Interviewer: How does an antibody grip a surface where hydrophobic side chains sit among positive charges and polar loop backbone? That is the problem posed by this cold shock domain-containing protein from Bradyrhizobium.

The target sequence is: MSEPVPSFNNRAPNMYTGKIKMWDSDRGFGFIKRDDGGPDAFAHIKHLSAVFRPESGPTVAFDLVIDERNGRERADAIRLA

The starting antibody Fv is: VH: QVQLQESGPGLVKPSETLSLTCTVSGFSVSRADWHWVRQAPGKGLEWLGVIDRSGSTNYNTPFTSRLTISVDTSKNQFSLKLSSVTAADTAVYYCARGVQRSFDHWGQGTLVTVSS VL: EIVLTQSPDFQSVTPKEKVTITCRASQSVDKMLHWYQQKPDQSPKLLIKHASDLESGIPSRFSGSGSGTDFTLTINSLEAEDAATYYCQQLIELPTTFGQGTKLEIK

The predicted pose of the binder on its target:
Amino acid sequence: MSEPVPSFNNRAPNMYTGKIKMWDSDRGFGFIKRDDGGPDAFAHIKHLSAVFRPESGPTVAFDLVIDERNGRERADAIRLA
Amino acid sequence: QVQLQESGPGLVKPSETLSLTCTVSGFSVSRADWHWVRQAPGKGLEWLGVIDRSGSTNYNTPFTSRLTISVDTSKNQFSLKLSSVTAADTAVYYCARGVQRSFDHWGQGTLVTVSS
Amino acid sequence: EIVLTQSPDFQSVTPKEKVTITCRASQSVDKMLHWYQQKPDQSPKLLIKHASDLESGIPSRFSGSGSGTDFTLTINSLEAEDAATYYCQQLIELPTTFGQGTKLEIK
């Protein structure tokens, strides 16, 4: 029986940073150019903070997770850094 | 298990400031977006505002001059202050957790009555 | 601001019947449309997120469909405990908005 309180069971995921290099407003997605030089991270609008607008230009912070549909990395919990 | 609980005075005098706190247990307040919603007696749901995990806020247009939402990470709480209240501010106030742009956990609600 | 219009405002229904509630958005919200149930004197409870994704712990008789501007919540075989007010909500953009609500009663 798990007691899933993220801050108690696991360390927080490593925070990644980067800038949105492309955003398709009509389809609600884009890509983040990572500050660490890794492959671009896919970003869907449902994983963006509602307060943040992608075209504003500031650095974003995000978690990197595996997208179960295709096995590739995607951004999660995307917010202003 | 995530739980949210509103607290604060149930009676506030007109022209004064309504102040509420939402205590979050089972989850870090630093890791989600946090919303306030209210519901006047017999009426629908009205969104008041949000604070995200970066500390950025957005307030619904009618409240931009009167509303402040803030976070206290040391107490794992977030708060609402609504200034210059009138009888029209009488409502049940809910706090809610925002995840993937939906509200998956809500507090039980607290009735605040604005009356002389 | 995006206006959500629900239909009907009120419906009296018999147990085991199929119930359909609609939500129409004044502009596209893609799939960022959610459904909540609120029983008397209780807080809202998330039923369906992202138009069609059933929230954990919600009975499978609830389903959601739609994309863009036209959305439907369906209760396949109504139970007495489903008497409540139902709200749709969009969060494609702020301010997030709710529909006016649909009250279901058991008859």

Designer: It has to cover the greasy groups while finding partners for any polar atoms it buries. All structures and outcomes here are computed predictions, untested by experiment. Numbering runs sequentially along each chain, without an antibody scheme, and the template is the best design so far.

Interviewer: What happens when VH p.Gly26Tyr and p.Arg31Ala come together with VL p.His50Leu?

Designer: They are predicted to impair binding, so the starting design remains the template. In CDR-H1, VH Gly26 has no steady contact and VH Arg31 only grazes target Pro6, while VL His50 in CDR-L2 grazes target Lys46. The altered antibody cannot be placed reliably, and those faint contacts do not explain why.

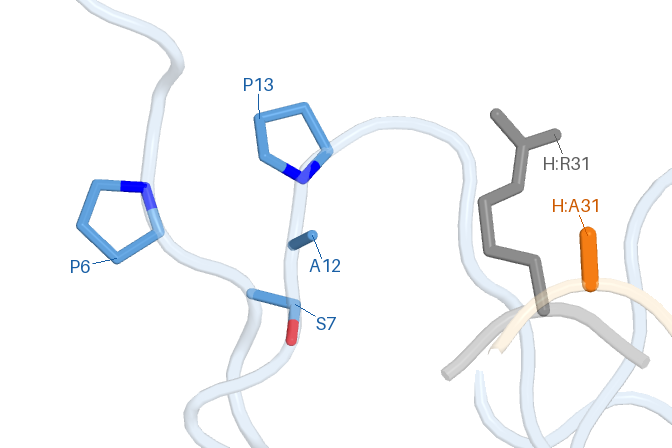
VH p.Arg31Ala is shown near target Pro6, Ser7, Ala12 and Pro13, with the old side chain gray, the new one orange and target residues blue. Dashes in these pictures mark polar contacts in a single prediction; the text follows the consensus of the predictions, so the two can differ.

Interviewer: And VH p.Ser56Asn, in CDR-H2?

Designer: It is predicted to improve binding and becomes the template. Both serine and asparagine rest against target Val51, but elsewhere VH Arg101 gains a hydrogen bond to the backbone of target Phe52. The longer polar side chain may adjust how that target loop is seated, which would make the benefit indirect.

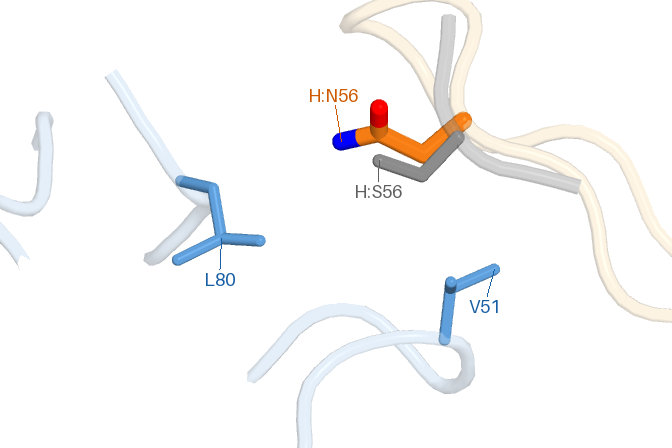
VH p.Ser56Asn is shown with target Val51 and Leu80.

Interviewer: What does VH p.Gln100Gly do in CDR-H3?

Designer: It is predicted to destabilize the complex greatly and is dropped. The glutamine lies against target His47, whereas the glycine design has no dependable pose. Glycine removes the side chain and frees the backbone, so it may both sacrifice that contact and loosen the loop carrying VH Arg101.

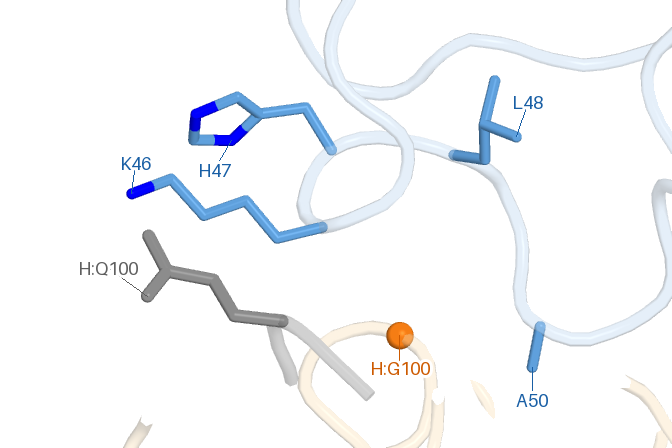
VH p.Gln100Gly is shown with target Lys46, His47, Leu48 and Ala50.

Interviewer: How about VL p.Leu94Ile, in CDR-L3?

Designer: This replacement is computed to be unfavorable, so leucine stays. Either isomer contacts target Ala50, and the isoleucine design even adds a hydrogen bond from VH Asn58 to the backbone of target Val51. Branching closer to the main chain may fit less comfortably, but the contacts leave the result unexplained.

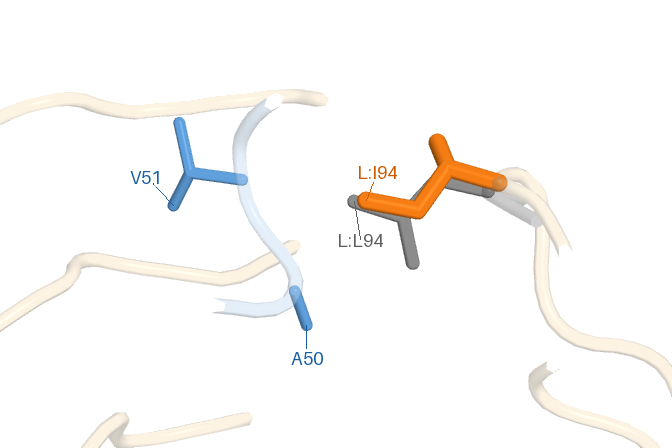
VL p.Leu94Ile is shown with target Ala50 and Val51.

Interviewer: What about VH p.Arg101Tyr, in CDR-H3?

Designer: It is predicted to impair binding severely, and the template keeps arginine. That arginine hydrogen-bonds to the backbone of target Ile45, Leu48, Ser49 and Phe52 while lying against Ile45 and Lys46. With tyrosine, no convincing arrangement emerges. A guanidinium group can donate to several carbonyls at once, which a lone hydroxyl on a rigid ring probably cannot reproduce.

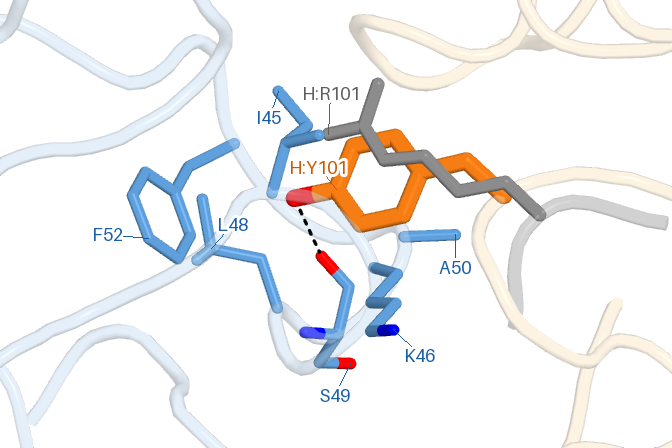
VH p.Arg101Tyr is shown with target Ile45, Lys46, Leu48, Ser49 and Phe52.

Interviewer: Suppose VH p.Arg101Tyr is joined by VH p.Val50Phe and p.Thr57Met?

Designer: The combination is computed to be highly unfavorable and is set aside. In the template's CDR-H2, VH Val50 sits against target Val51 and VH Thr57 just reaches it. The new contacts are uncertain. Losing the arginine could account for the outcome, so the other replacements cannot be judged separately.

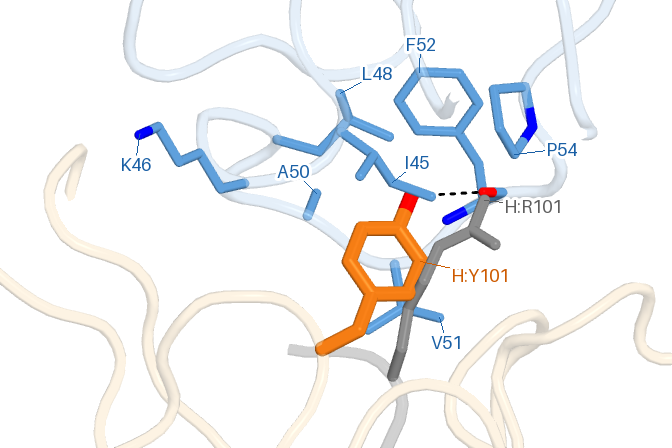
VH p.Arg101Tyr is shown with target Ile45, Lys46, Leu48, Val51 and Phe52.

Interviewer: And VH p.Val50Leu alone?

Designer: It is predicted to destabilize the complex, so valine is retained. Despite its size, leucine only skims target Val51, and the pose shifts. VL His50 now meets target Lys46, and VL Glu93 forms a salt bridge with target Arg53. However, VH Asp52, Gln100 and Arg101 lose their packing against target Ser49, His47 and Lys46, respectively. The extra bulk seems to push the partners out of register.

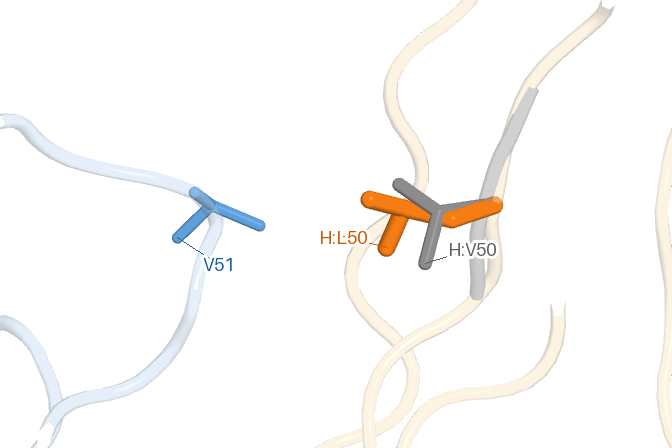
VH p.Val50Leu is shown beside target Val51, with the old binder laid onto the new pose.

Interviewer: What comes of VH p.Asp33Tyr, p.Arg53Met and p.Arg101Phe?

Designer: Together they are predicted to impair binding greatly, and none is kept. VH Asp33 in CDR-H1 hydrogen-bonds to the backbone of target Ala50, and VH Arg53 in CDR-H2 lies against target Ala77 and Arg79. The new design has no trustworthy placement. Phenylalanine cannot supply the side-chain hydrogen bonds of VH Arg101, a plausible cause that this combination does not isolate.

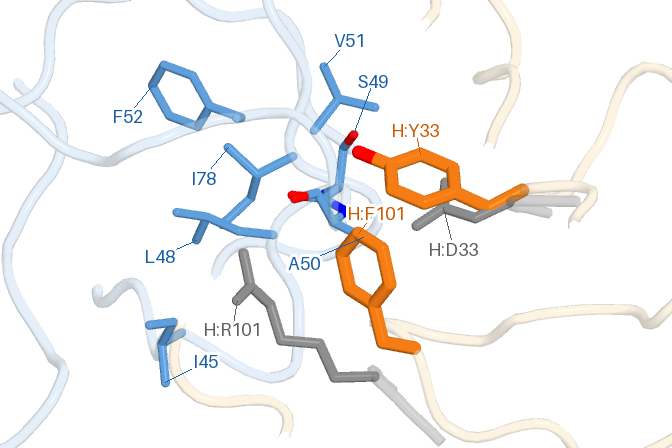
VH p.Arg101Phe and p.Asp33Tyr are shown near target Ile45, Leu48, Ser49 and Ala50, with the variant laid onto the earlier design's pose.

Interviewer: How does VH p.Arg53Ile fare by itself?

Designer: Predicted binding is essentially unchanged, and the template stands. Isoleucine keeps the contact with target Arg79 but gives up Ala77. Removing a positive charge near another may offset the lost packing; in any case, arginine appears dispensable here.

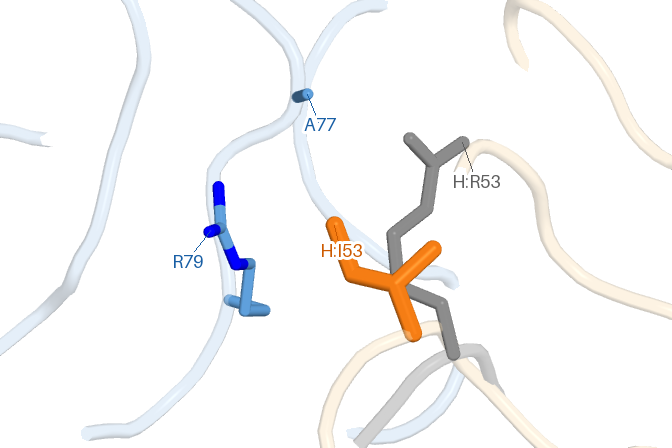
VH p.Arg53Ile is shown with target Ala77 and Arg79.

Interviewer: What about VL p.Met32Tyr, in CDR-L1?

Designer: It is computed to be unfavorable, so methionine remains. Methionine rests along target Lys46, while the tyrosine design cannot be positioned with confidence. A flexible, unbranched side chain may follow the lysine's hydrocarbon stem more easily than a broad ring does.

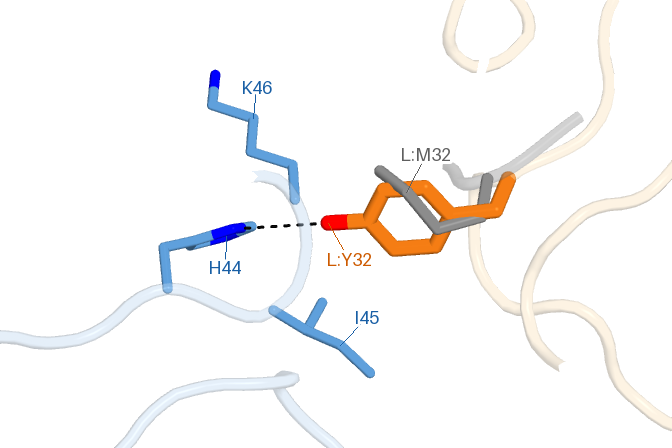
VL p.Met32Tyr is shown with target His44, Ile45 and Lys46.

Interviewer: And VH p.Asp52Gly, p.Ser54Arg and p.Arg101Lys together?

Designer: They are predicted to destabilize the complex severely and are discarded. In CDR-H2, VH Asp52 hydrogen-bonds to target Ser49 and touches Val51, while VH Ser54 bonds to the backbone of target Leu80. No reliable pose follows the replacements. Lysine preserves charge without arginine's planar array of donors, glycine deletes a bonding side chain, and the new arginine may approach target Arg79. Any of these could contribute.

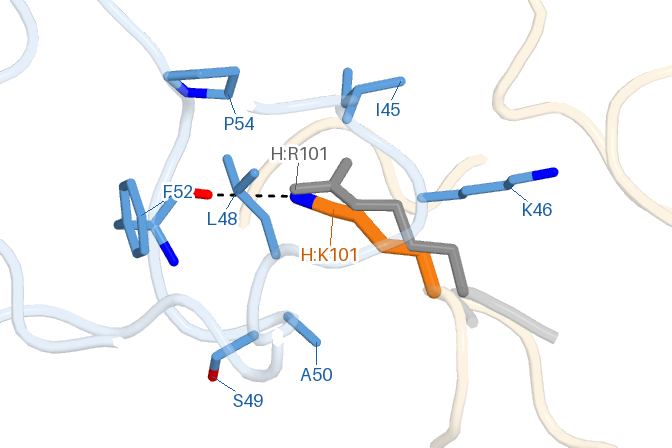
VH p.Arg101Lys is shown with target Ile45, Lys46, Leu48, Ser49 and Phe52.

Interviewer: What is the result of VH p.Arg53Gln, p.Ser54Val and p.Arg101Tyr?

Designer: This design is computed to be strongly unfavorable, leaving the template in place. It changes the residues facing target Ala77, Arg79 and Leu80, along with the backbone-binding arginine, and its geometry is unresolved. Tyrosine alone at VH 101 already carries a large predicted penalty, so this says little about glutamine or valine.

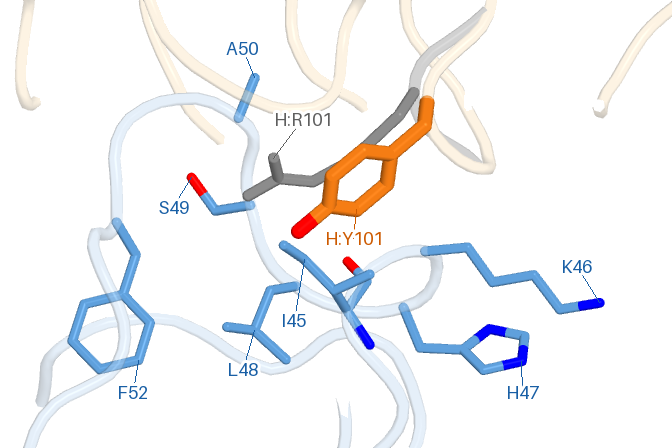
VH p.Arg101Tyr is shown near target Ile45 through Ala50 and Phe52, with the variant laid onto the earlier design's pose.

Interviewer: How about VH p.Asp33Tyr, p.Thr57Trp and p.Gln100Asp?

Designer: These are predicted to impair binding sharply and are not carried forward. The original residues bond to the backbone of target Ala50, brush Val51 and lean on His47, respectively; where their replacements sit is unclear. Crowding by the rings or altered CDR-H3 packing could be responsible. Keeping VH Arg101 is evidently not sufficient.

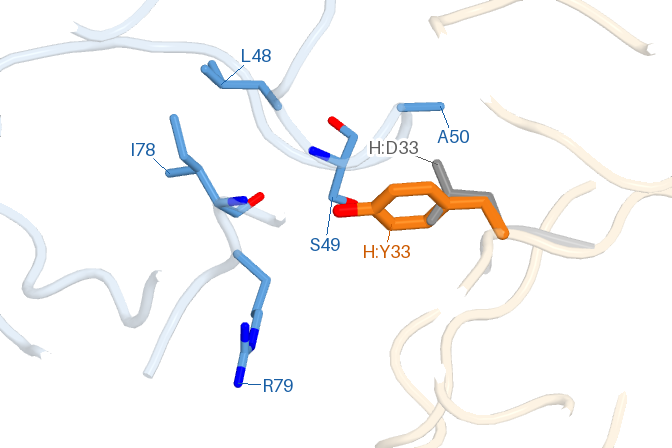
VH p.Asp33Tyr is shown near target Leu48, Ser49, Ala50 and Arg79, with the variant laid onto the earlier design's pose.

Interviewer: What happens with VH p.Ser54Ala, p.Asn58Ala and p.Val99Asp?

Designer: They are predicted to stabilize the complex, and all enter the template. In CDR-H2, VH Ala54 trades serine's hydrogen bond to target Leu80 for packing against Arg79. VH Ala58 settles against target Val51, which asparagine only brushes. VH 99 in CDR-H3 has no persistent contact before or after, and VH Arg101 loses its bond to target Phe52. Small nonpolar side chains may allow a closer fit, but no single replacement can take the credit.

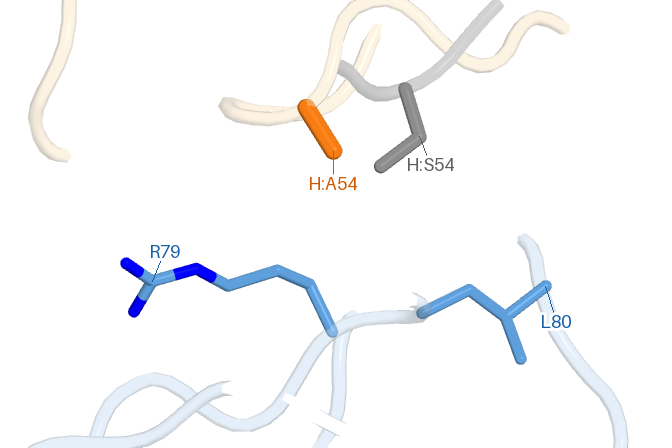
VH p.Ser54Ala is shown with target Arg79 and Leu80.

Interviewer: And VL p.Asp30Leu, in CDR-L1?

Designer: It is predicted to improve binding and is carried forward. Aspartate only grazes target Arg27, whereas leucine lightly touches Ser25, Asp26, Arg27 and Gly28. Leucine may cover this loop better, or help by removing a negative charge near target Asp26. Such faint contacts leave either explanation tentative.

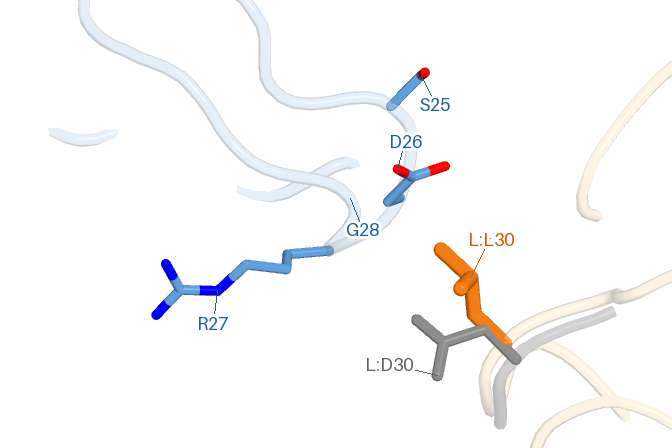
VL p.Asp30Leu is shown with target Ser25, Asp26, Arg27 and Gly28.

Interviewer: What does VH p.Arg31Thr do?

Designer: It is computed to be about neutral, so the template is unchanged. Here VH Arg31 forms a salt bridge with target Asp63, while threonine makes no lasting contact. The close approach of VH Arg53 to the like-charged target Arg79 also disappears. These effects may cancel, or the salt bridge may simply contribute little.

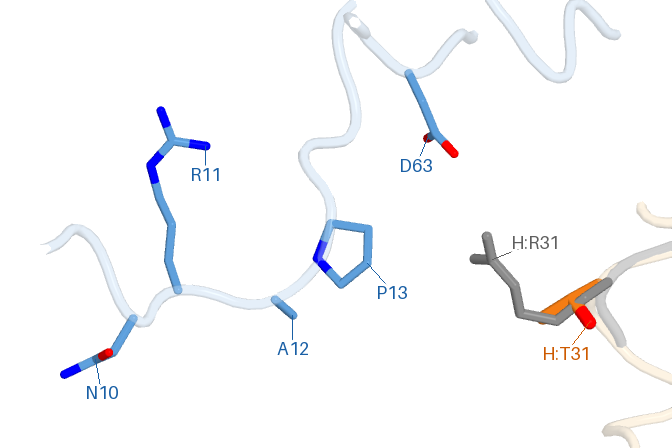
VH p.Arg31Thr is shown with target Asn10 through Pro13 and Asp63.

Interviewer: And VH p.Ala58Lys?

Designer: Predicted binding stays about the same, and alanine is kept. In this comparison both residues merely skim target Val51, suggesting room for a longer side chain. Elsewhere, the salt bridge from VH Arg31 to target Asp63 is lost, as is the charge proximity between VH Arg53 and target Arg79.

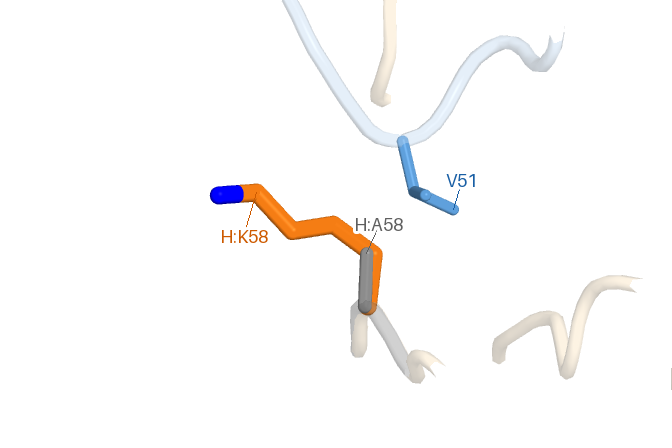
VH p.Ala58Lys is shown with target Val51.

Interviewer: Which design is best overall?

Designer: The one carrying VH p.Ser54Ala, p.Ser56Asn, p.Asn58Ala and p.Val99Asp with VL p.Asp30Leu. It is predicted to bind far better than the start, although confidence in its modelled interface is only moderate.

Its sequence is: VH: QVQLQESGPGLVKPSETLSLTCTVSGFSVSRADWHWVRQAPGKGLEWLGVIDRAGNTAYNTPFTSRLTISVDTSKNQFSLKLSSVTAADTAVYYCARGDQRSFDHWGQGTLVTVSS VL: EIVLTQSPDFQSVTPKEKVTITCRASQSVLKMLHWYQQKPDQSPKLLIKHASDLESGIPSRFSGSGSGTDFTLTINSLEAEDAATYYCQQLIELPTTFGQGTKLEIK

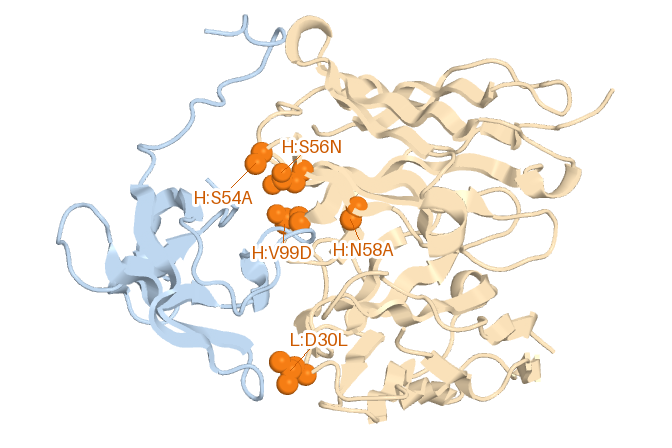
The whole final complex is shown with the target pale blue, the binder pale orange and side chains that differ from the start as orange spheres.

Interviewer: So what does this target want from a binder?

Designer: The predictions favor hydrogen bonds to the target stretch from Ile45 to Val51, surrounded by close packing. Arginine at VH 101 bonds to the backbone of target Ile45, Leu48 and Ser49, supported by VH Asp33 at the Ala50 backbone and VH Asp52 at Ser49. Around them, the favored side chains are glutamine at VH 100 against target His47, flexible methionine at VL 32 against Ile45 and Lys46, leucine at VL 94 against Ala50, and compact valine at VH 50.

Further out, they favor asparagine at VH 56, leucine at VL 30 and, as a set, alanines at VH 54 and 58 with aspartate at VH 99. VH 31, 53 and 58 each tolerate a change of charge. What the predictions argue against is replacing VH Arg101, putting glycine at VH 100, adding bulk at VH 50 or VL 32, and assuming that isoleucine can stand in for leucine at VL 94.